# Side-chain changes in a nanobody against the galactanase GanB

The target was arabinogalactan endo-β-1,4-galactanase (GanB) from *Cellvibrio japonicus*, and the binder was a 121-residue nanobody.

Target sequence: NTGVADNTPFYVGADLSYVNEMESCGATYRDQGKKVDPFQLFADKGADLVRVRLWHNATWTKYSDLKDVSKTLKRAKNAGMKTLLDFHYSDTWTDPEKQFIPKAWAHITDTKELAKALYDYTTDTLASLDQQQLLPNLVQVGNETNIEILQAEDTLVHGIPNWQRNATLLNSGVNAVRDYSKKTGKPIQVVLHIAQPENALWWFKQAKENGVIDYDVIGLSYYPQWSEYSLPQLPDAIAELQNTYHKPVMIVETAYPWTLHNFDQAGNVLGEKAVQPEFPASPRGQLTYLLTLTQLVKSAGGMGVIYWEPAWVSTRCRTLWGKGSHWENASFFDATRKNNALPAFLFFKADYQASAQAE

Starting nanobody sequence: EVQLVESGGGLVQPGGSLTLSCAASGFTVDHQWLAWYRQAPGKKRELVAGIYTGGKTYYMDSVKGRFTISRDNAKNSVYLQMNSLRAEDTAVYYCAREKYSIYGYDTYQHWGQGTLVTVSS

Backbone model:
């Protein structure tokens, strides 16, 4: 009952999709001046969930494929953390504007055939991970699917989903996870992920109207710079989503800069415009942002907060956008002190108060 | 094909008003993040006003209280009502569809060709 103390688990996690690549590029991570394994560091600091992205077959990189993801999942599991596998269903990043069909499926024009390819790929991926004892605890069926999943490049500019097609594809991915879980008796929670609360309010209404209902968690990206919901307003959106769809909300992405200084040639995504008046771009400001956000999410009855790429530090390696990191000023590691851990790590063990559910 | 076509610019005296219109085709303006920008000669293009997907509006400081952005889904159009115009508002005004993304820095932002506003006595 809603009037009883709620013992539902609350996750505090990190997306660690870049760690293997950063280490291959020479990165070391430190705590109190000592070199550490970053997965063990996150676990020791209180993180309980690792999120990792999976690309279908990105030939331009050797990371975020199944081999790399398996290594990340194994490192997370060995450190005692639960895992969330984030299917992008693409050969590159997916976001609100880009949901490109993998090259291997580009010839498939029939929606039912594409749905089958999605289903089989999801099932085969889970089976391969399960064989290694790396089955994730949660699965995202898509990443920031604000438009449609598996959208042809030329149709993404129209901005309005074909919901018959979108629902067929989404349900195919959900069913693949559900069928695998039933067959094996191993529970897996399904997350559907939308960027920003205002977009989720619209998207989940459309999803319900078109028969996309069999999921467990509403996943949100929340970056205050790009949302019409300020941090104090965020609980209103969370409550509306949870009251309307009866699914817990989890923030699966957020971040905040600990400095505005750039330590390499790659421009940082979170610059001056990302800074909120209440939280200076400083190590304390980054921590205070996370403490405030996480308390608000827990008070609203949400399921947790995952920080995006706190370990994407500056290295000599190149991304698609140049040499270096676009995120080192949002990481949990201080570039001026050889990637020594920042105070933001304290957000994992802070004592967050659940809201009274008295009506 | 996505197109944005601005209109309504012209010559106006200080203190006057103009309404700029932006007709969209190839997409609907409903639930889109749309904005007006302006560029005076020799200056950088600057944000003037915007309207988020959920309908909340925002403005640069120098136009707050004088300019109003709005959206009309029936006409598939975005408007900028400009009141109490000043000489420094002289610029070419552009309608744009904004984009959110922390991945892939290819900035996908559709622009119109612009409409000139001249504020002069």
């Amino acid at each position: 009952n809603t009037g009883v103390a709620d013992n539902t688990p609350f996750y505090v996690g990190a997306d660690l999709s870049y760690v293997n690549e950063m280490e291959s590029c020479g990165a070391t991570y430190r705590d109190q001046g000592k070199k550490v394994d970053p997965f063990q560091l996150f676990a020791d600091k209180g993180a309980d969930l690792v999120r990792v992205r999976l690309w279908h077959n990105a030939t331009w990189t050797k990371y975020s494929d199944l081999k790399d993801v398996s290594k990340t999942l194994k490192r997370a599991k060995n450190a005692g953390m639960k895992t969330l596998l984030d299917f992008h269903y693409s050969d590159t990043w997916t976001d609100p504007e880009k949901q490109f069909i993998p090259k291997a499926w580009a010839h498939i024009t029939d929606t039912k055939e594409l749905a089958k390819a999605l289903y089989d790929y999801t099932t085969d991926t889970l089976a391969s991970l399960d064989q290694q004892q790396l089955l994730p605890n949660l699965v995202q069926v898509g990443n920031e699917t604000n438009i449609e999943i598996l959208q042809a490049e030329d149709t993404l500019v129209h901005g309005i989903p074909n919901w018959q097609r979108n629902a067929t594809l989404l349900n195919s991915g959900v069913n693949a996870v559900r069928d695998y879980s039933k067959k094996t008796g191993k529970p897996i929670q399904v997350v559907l992920h939308i960027a920003q609360p205002e977009n989720a309010l619209w998207w989940f209404k459309q999803a319900k109207e078109n028969g996309v209902i069999d999921y467990d968690v509403i996943g949100l990206s929340y970056y205050p710079q790009w949302s019409e919901y300020s941090l104090p307003q965020l609980p209103d959106a969370i409550a509306e989503l949870q009251n309307t769809y009866h699914k817990p909300v989890m923030i699966v992405e957020t971040a905040y800069p600990w400095t505005l200084h750039n330590f390499d040639q790659a421009g940082n995504v979170l610059g001056e415009k990302a800074v909120q008046p209440e939280f200076p771009a400083s190590p304390r400001g980054q921590l205070t942002y996370l403490l405030t956000l996480t308390q608000l999410v827990k008070s609203a009855g949400g399921m947790g907060v995952i920080y995006w790429e706190p370990a994407w530090v500056s290295t000599r390696c190149r991304t698609l956008w140049g040499k270096g990191s676009h995120w080192e000023n949002a990481s949990f590691f201080d570039a001026t002190r050889k990637n020594n851990a920042l105070p933001a790590f304290l957000f994992f063990k802070a004592d967050y108060q659940a809201s009274a559910q008295a009506e | 094909e996505v197109q944005l076509v601005e209109s309504g610019g012209g010559l106006v005296q200080p203190g006057g008003s103009l309404t700029l219109s932006c007709a969209a085709s190839g997409f609907t303006v409903d639930h889109q993040w749309l904005a007006w920008y302006r560029q005076a000669p020799g200056k950088k293009r600057e944000l003037v006003a915007g309207i988020y997907t959920g309908g909340k509006t925002y403005y640069m400081d120098s136009v707050k209280g004088r300019f109003t952005i709005s959206r009309d889904n029936a006409k598939n159009s975005v408007y900028l009502q400009m009141n109490s115009l000043r000489a420094e508002d002289t610029a070419v005004y552009y309608c744009a569809r904004e984009k959110y993304s922390i991945y892939g820095y290819d900035t996908y932002q559709h622009w119109g060709q612009g409409t000139l506003v001249t504020v002069s006595s």

Residues are numbered sequentially along each chain, not by an antibody scheme. The site on the target consisted mostly of loops. It combined acidic residues (including E97, E144, E228 and E253) with aromatic ones (including W202, Y223, W226 and W308) and polar ones such as H158 and N199.

All structures and binding effects described here were predicted by a model, and experiments might show otherwise. Each variant was made from the best design so far and compared with it.

## 1. I102→H

The first change put histidine in place of isoleucine in the binder's third binding loop, CDR3. The starting design could not be placed reliably on the target, so I102 had no assignable partners.

Predicted affinity stayed about the same. The variant's placement was also uncertain, leaving nothing structural to interpret, and the starting design was retained.

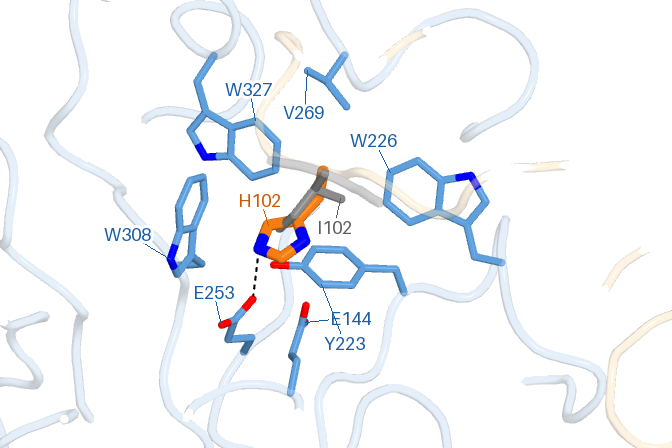
Close-up of I102→H, with the old side chain gray, the new one orange, and target residues, including E144, Y223 and E253, blue. The close-ups each come from a single predicted structure, whose polar contacts are dashed; only those that persist from model to model count as bonds in the text.

## 2. I102→Q

The same isoleucine, still without defined contacts, was changed to glutamine, which is polar and neutral.

Predicted affinity decreased, and the change was dropped. Neither design had a dependable binding geometry, so contacts could not explain the difference.

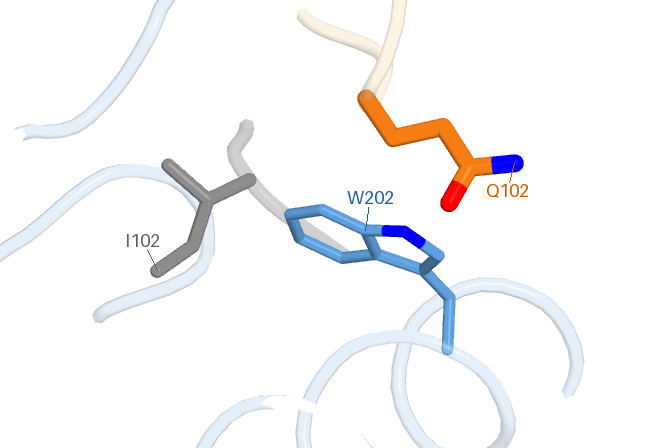
Close-up of I102→Q with target residue W202.

## 3. I102→R

Arginine next replaced I102, exchanging a branched hydrocarbon for a long, positively charged side chain.

Predicted affinity increased, and this variant became the best design so far. The nanobody now took up a defined position, with R102 forming salt bridges to target E144 and E253 and lying against Y223, W308 and W327. Arginine probably suited this pocket because it could reach the acids while presenting a flat, charged tip to the aromatic rings.

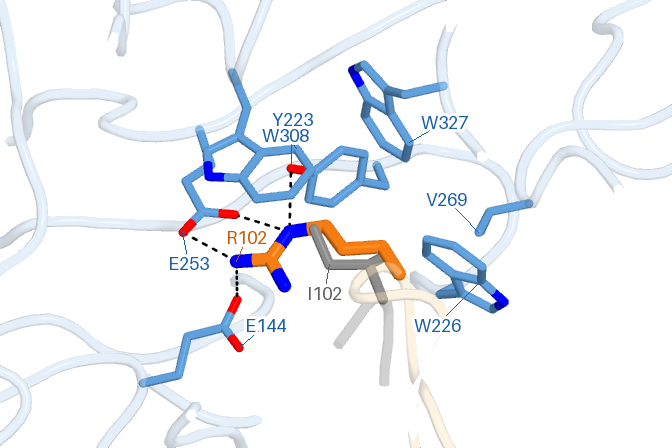
Close-up of I102→R among target residues including E144, Y223, E253, W308 and W327.

## 4. R102→D

Binder R102, which paired with target E144 and E253 amid aromatic side chains, was changed to aspartate.

Predicted affinity was far lower, and arginine was kept. The model no longer settled on a binding position. A short, negative side chain would be expected to lose the salt bridges and be repelled by the pocket's glutamates.

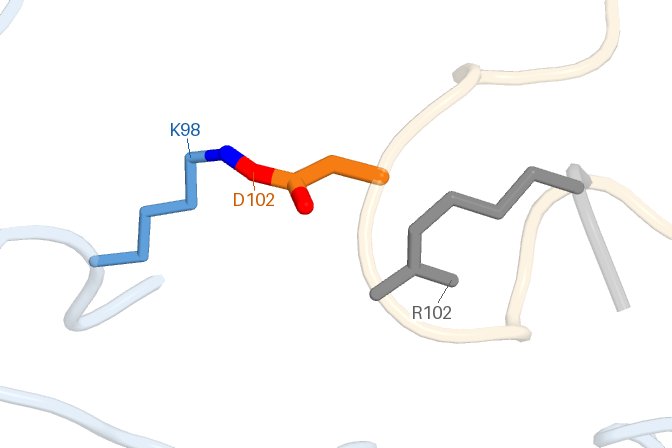
Close-up of R102→D with target residue K98.

## 5. H31→I

In the binder's CDR1, H31 rested against target W202. This variant carried isoleucine there instead.

Predicted affinity decreased sharply, so H31 stayed. No trustworthy complex emerged. Histidine's flat, polar ring may have fitted against the tryptophan in a way that a branched aliphatic group could not.

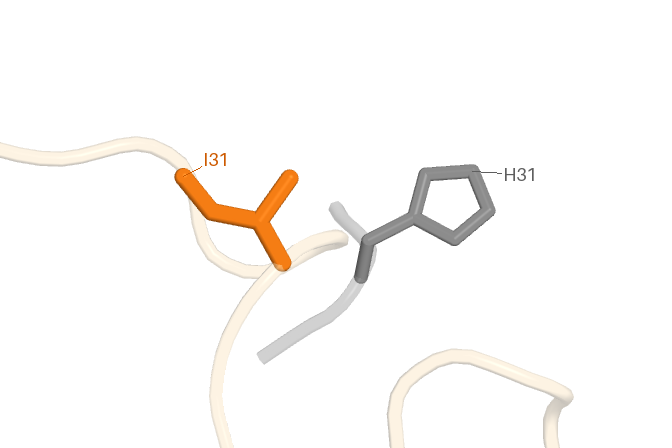
Close-up of H31→I in the binder.

## 6. Q32→M

The neighboring binder residue, Q32, only grazed target H158. It was changed to methionine, which is similar in length but nonpolar.

The variant had much lower predicted affinity and was set aside. Its orientation on the target was unresolved. So faint an original contact did not explain the loss, although the glutamine amide may have helped to shape the loop.

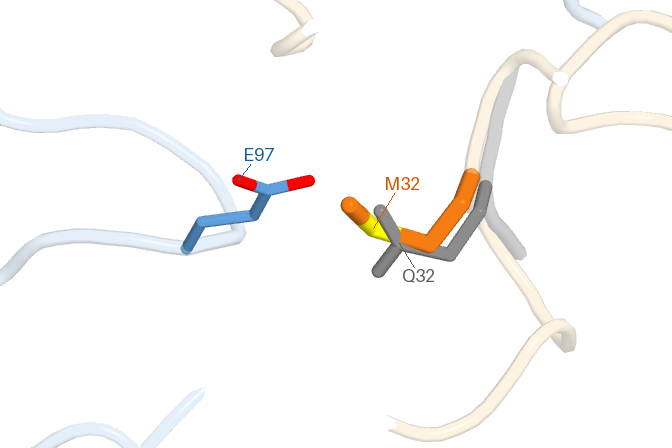
Close-up of Q32→M with target residue E97.

## 7. K99→S

Binder K99, in CDR3, lay against target E97. Serine shortened the side chain and removed its charge.

Predicted affinity increased greatly, and S99 joined R102 in the best design so far. Serine still touched E97, and the contacts changed mainly around it. Binder Y100 gained a hydrogen bond to target E198 and contact with N199, and binder S101 met target E97, while R102 lost contact with target W308. The smaller residue plausibly let the loop settle more favorably. Lysine had formed no salt bridge with E97, so its charge may have contributed little.

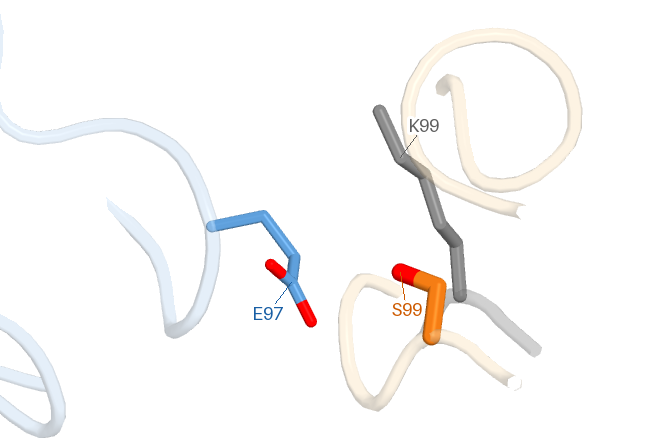
Close-up of K99→S with target residue E97.

## 8. T53→G

In the binder's CDR2, T53 formed a hydrogen bond with target N199. A change to glycine removed the side chain altogether.

Predicted affinity was much lower, and the change was discarded. G53 merely brushed target E228, and the bond to N199 was gone. CDR3 contacts shifted too: binder Y100 traded its hydrogen bond with target E198 for one with E144, S99 lost its packing against target E97, and R97 gained a hydrogen bond to target H158. The threonine hydroxyl may therefore have helped to align more than its own loop.

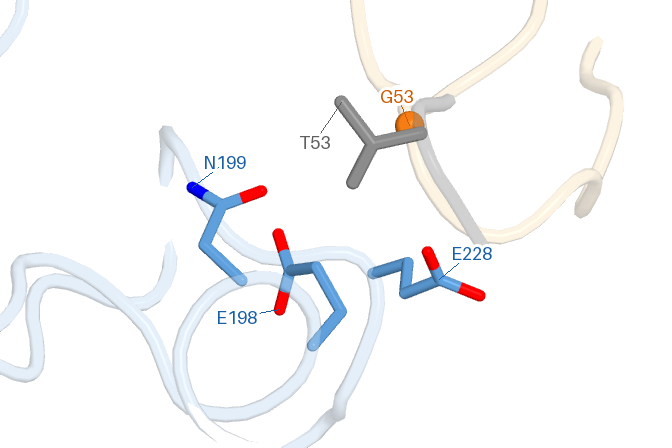
Close-up of T53→G with target residues E198, N199 and E228.

## 9. T53→V

Binder T53 was then changed to valine, which has nearly the same shape but carries a methyl group in place of the hydroxyl available to target N199.

Predicted affinity decreased steeply, leaving the best design so far unchanged. The variant could not be positioned with confidence. Since shape alone did not substitute for threonine, the hydrogen bond was the likely requirement.

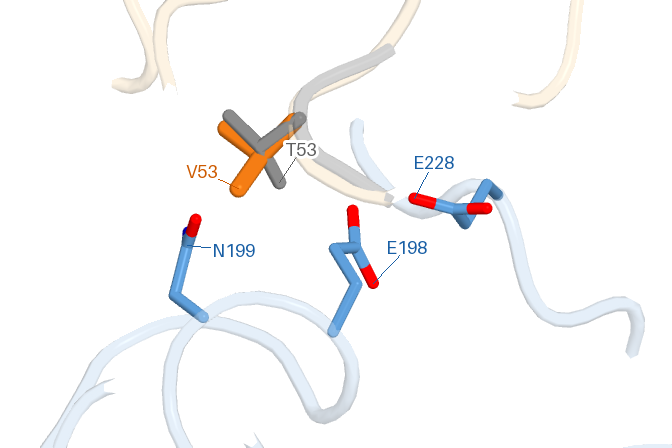
Close-up of T53→V with target residues E198, N199 and E228.

## 10. R102→N

In the best design so far, binder R102 bridged to target E144 and E253 and leaned on Y223 and W226. This variant substituted asparagine.

The result was a far lower predicted affinity, and R102 remained. No reliable contacts could be assigned. Asparagine is neutral, so repulsion was probably not the whole explanation for the earlier aspartate result. The pocket appeared to favor arginine's combination of reach and positive charge.

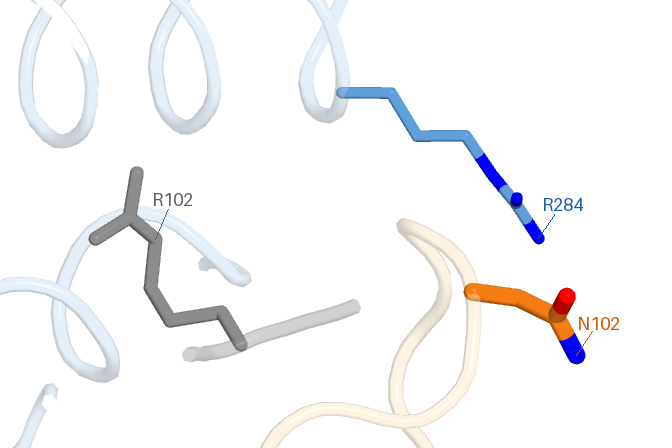
Close-up of R102→N with target residue R284.

## 11. T53→S

Binder T53, the hydrogen-bond partner of target N199, was changed to serine, which retains the hydroxyl but lacks the methyl group.

Predicted affinity was higher, and S53 was carried forward with S99 and R102. Serine preserved the bond to N199. Together with the glycine and valine variants, this suggested that the hydroxyl was the useful feature. The contacts did not show why serine surpassed threonine, though an unbranched side chain may have oriented the bond more easily.

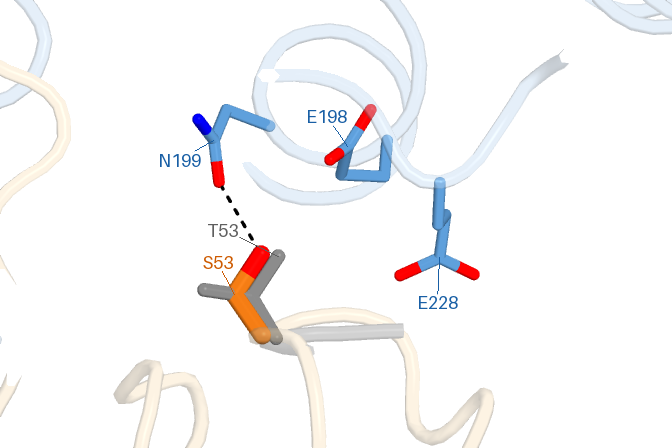
Close-up of T53→S with target residues E198, N199 and E228.

## 12. R97→K

At the base of CDR3, binder R97 formed a salt bridge with target E97 and pressed against target H158. Lysine offered the same charge on a smaller end group.

Predicted affinity decreased markedly, so arginine was retained. K97 kept the salt bridge but lost H158. The binder's E1 and V2 now touched target L156, and its G26 backbone bonded to H158, while binder Y52, S99 and Y100 lost interactions with target S227, E97 and E198, respectively. Charge alone seemed insufficient, and arginine's broad tip may have helped to set the nanobody's angle of approach.

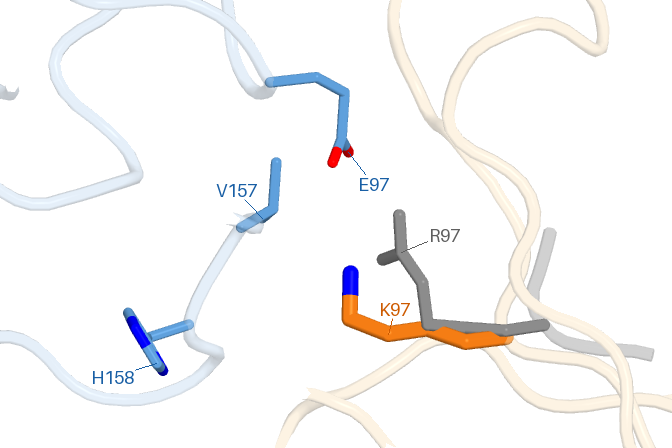
Close-up of R97→K with target residues E97, V157 and H158.

## 13. Y103→W

Binder Y103, in CDR3, sat on a hydrophobic patch formed by target V269, W308 and W312. Tryptophan enlarged the ring system.

Predicted affinity was essentially unchanged, and tyrosine stayed. W103 covered the same patch and also reached target W321 and H326, and the binder's G55 backbone bonded to target E228. However, binder S99 lost its hydrogen bond to target E97, and binder Y108 parted from target K98. These gains and losses may have canceled out.

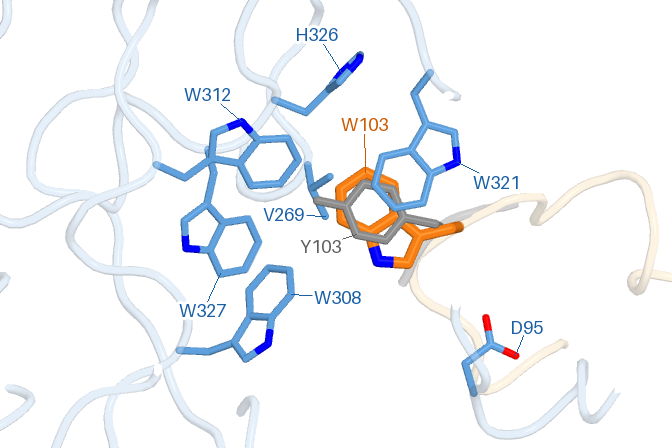
Close-up of Y103→W among target residues including V269, W308, W312, W321 and H326.

## 14. D30→W

In CDR1, binder D30 made only marginal contact with target I160. Tryptophan replaced this small acid with a bulky aromatic group.

Predicted affinity was far lower, and the change was not adopted. With the variant's placement uncertain, the cause remained unclear. The ring may have crowded the interface, or aspartate may have supported the loop's conformation.

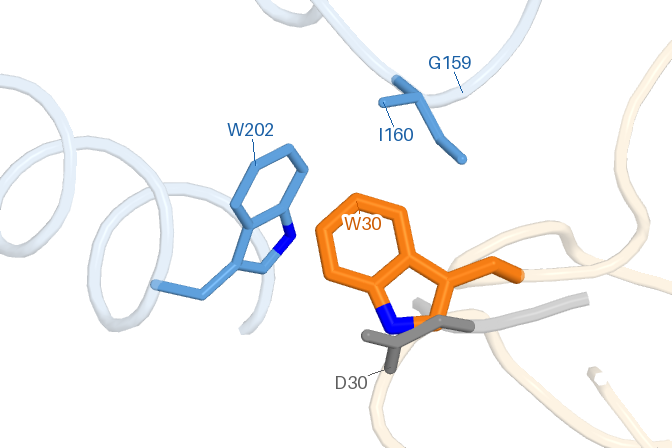
Close-up of D30→W with target residues G159, I160 and W202.

## The resulting design and the target's preferences

The best design overall combined T53→S, K99→S and I102→R. Its predicted affinity was far higher than that of the starting design, and its interface was modeled with moderate confidence.

Final nanobody sequence: EVQLVESGGGLVQPGGSLTLSCAASGFTVDHQWLAWYRQAPGKKRELVAGIYSGGKTYYMDSVKGRFTISRDNAKNSVYLQMNSLRAEDTAVYYCARESYSRYGYDTYQHWGQGTLVTVSS

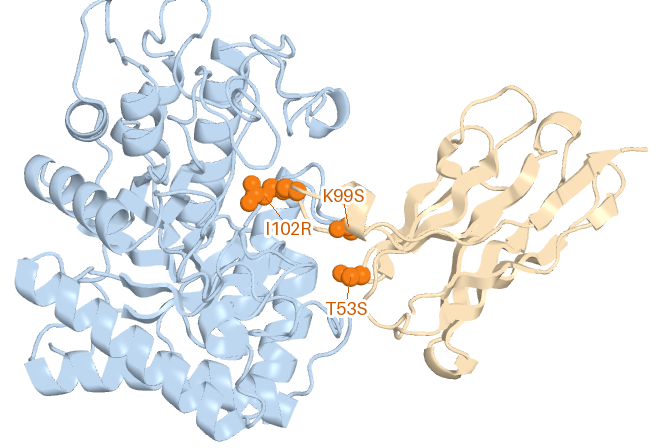
The whole final complex, with the target pale blue, the binder pale orange, and side chains that differ from the start as orange spheres.

The predictions favored an interface carried largely by CDR3. Arginine was preferred at binder position 102, where in the final complex it paired with target E253 and lay against Y223 and W226. Position 97 also favored arginine, spanning target E97 and H158, whereas position 99 favored the small serine, hydrogen-bonded to E97. Either tyrosine or tryptophan served at 103. Binder Y100, S101 and Y108 also met the target but were not varied.

In the other binder loops, the predictions favored a small hydroxyl side chain at 53 for target N199, histidine at 31 against target W202, and retention of D30 and Q32. They disfavored short acidic or amide side chains at 102, lysine at 97 or 99, loss of the hydroxyl at 53, and each hydrophobic replacement tried in CDR1.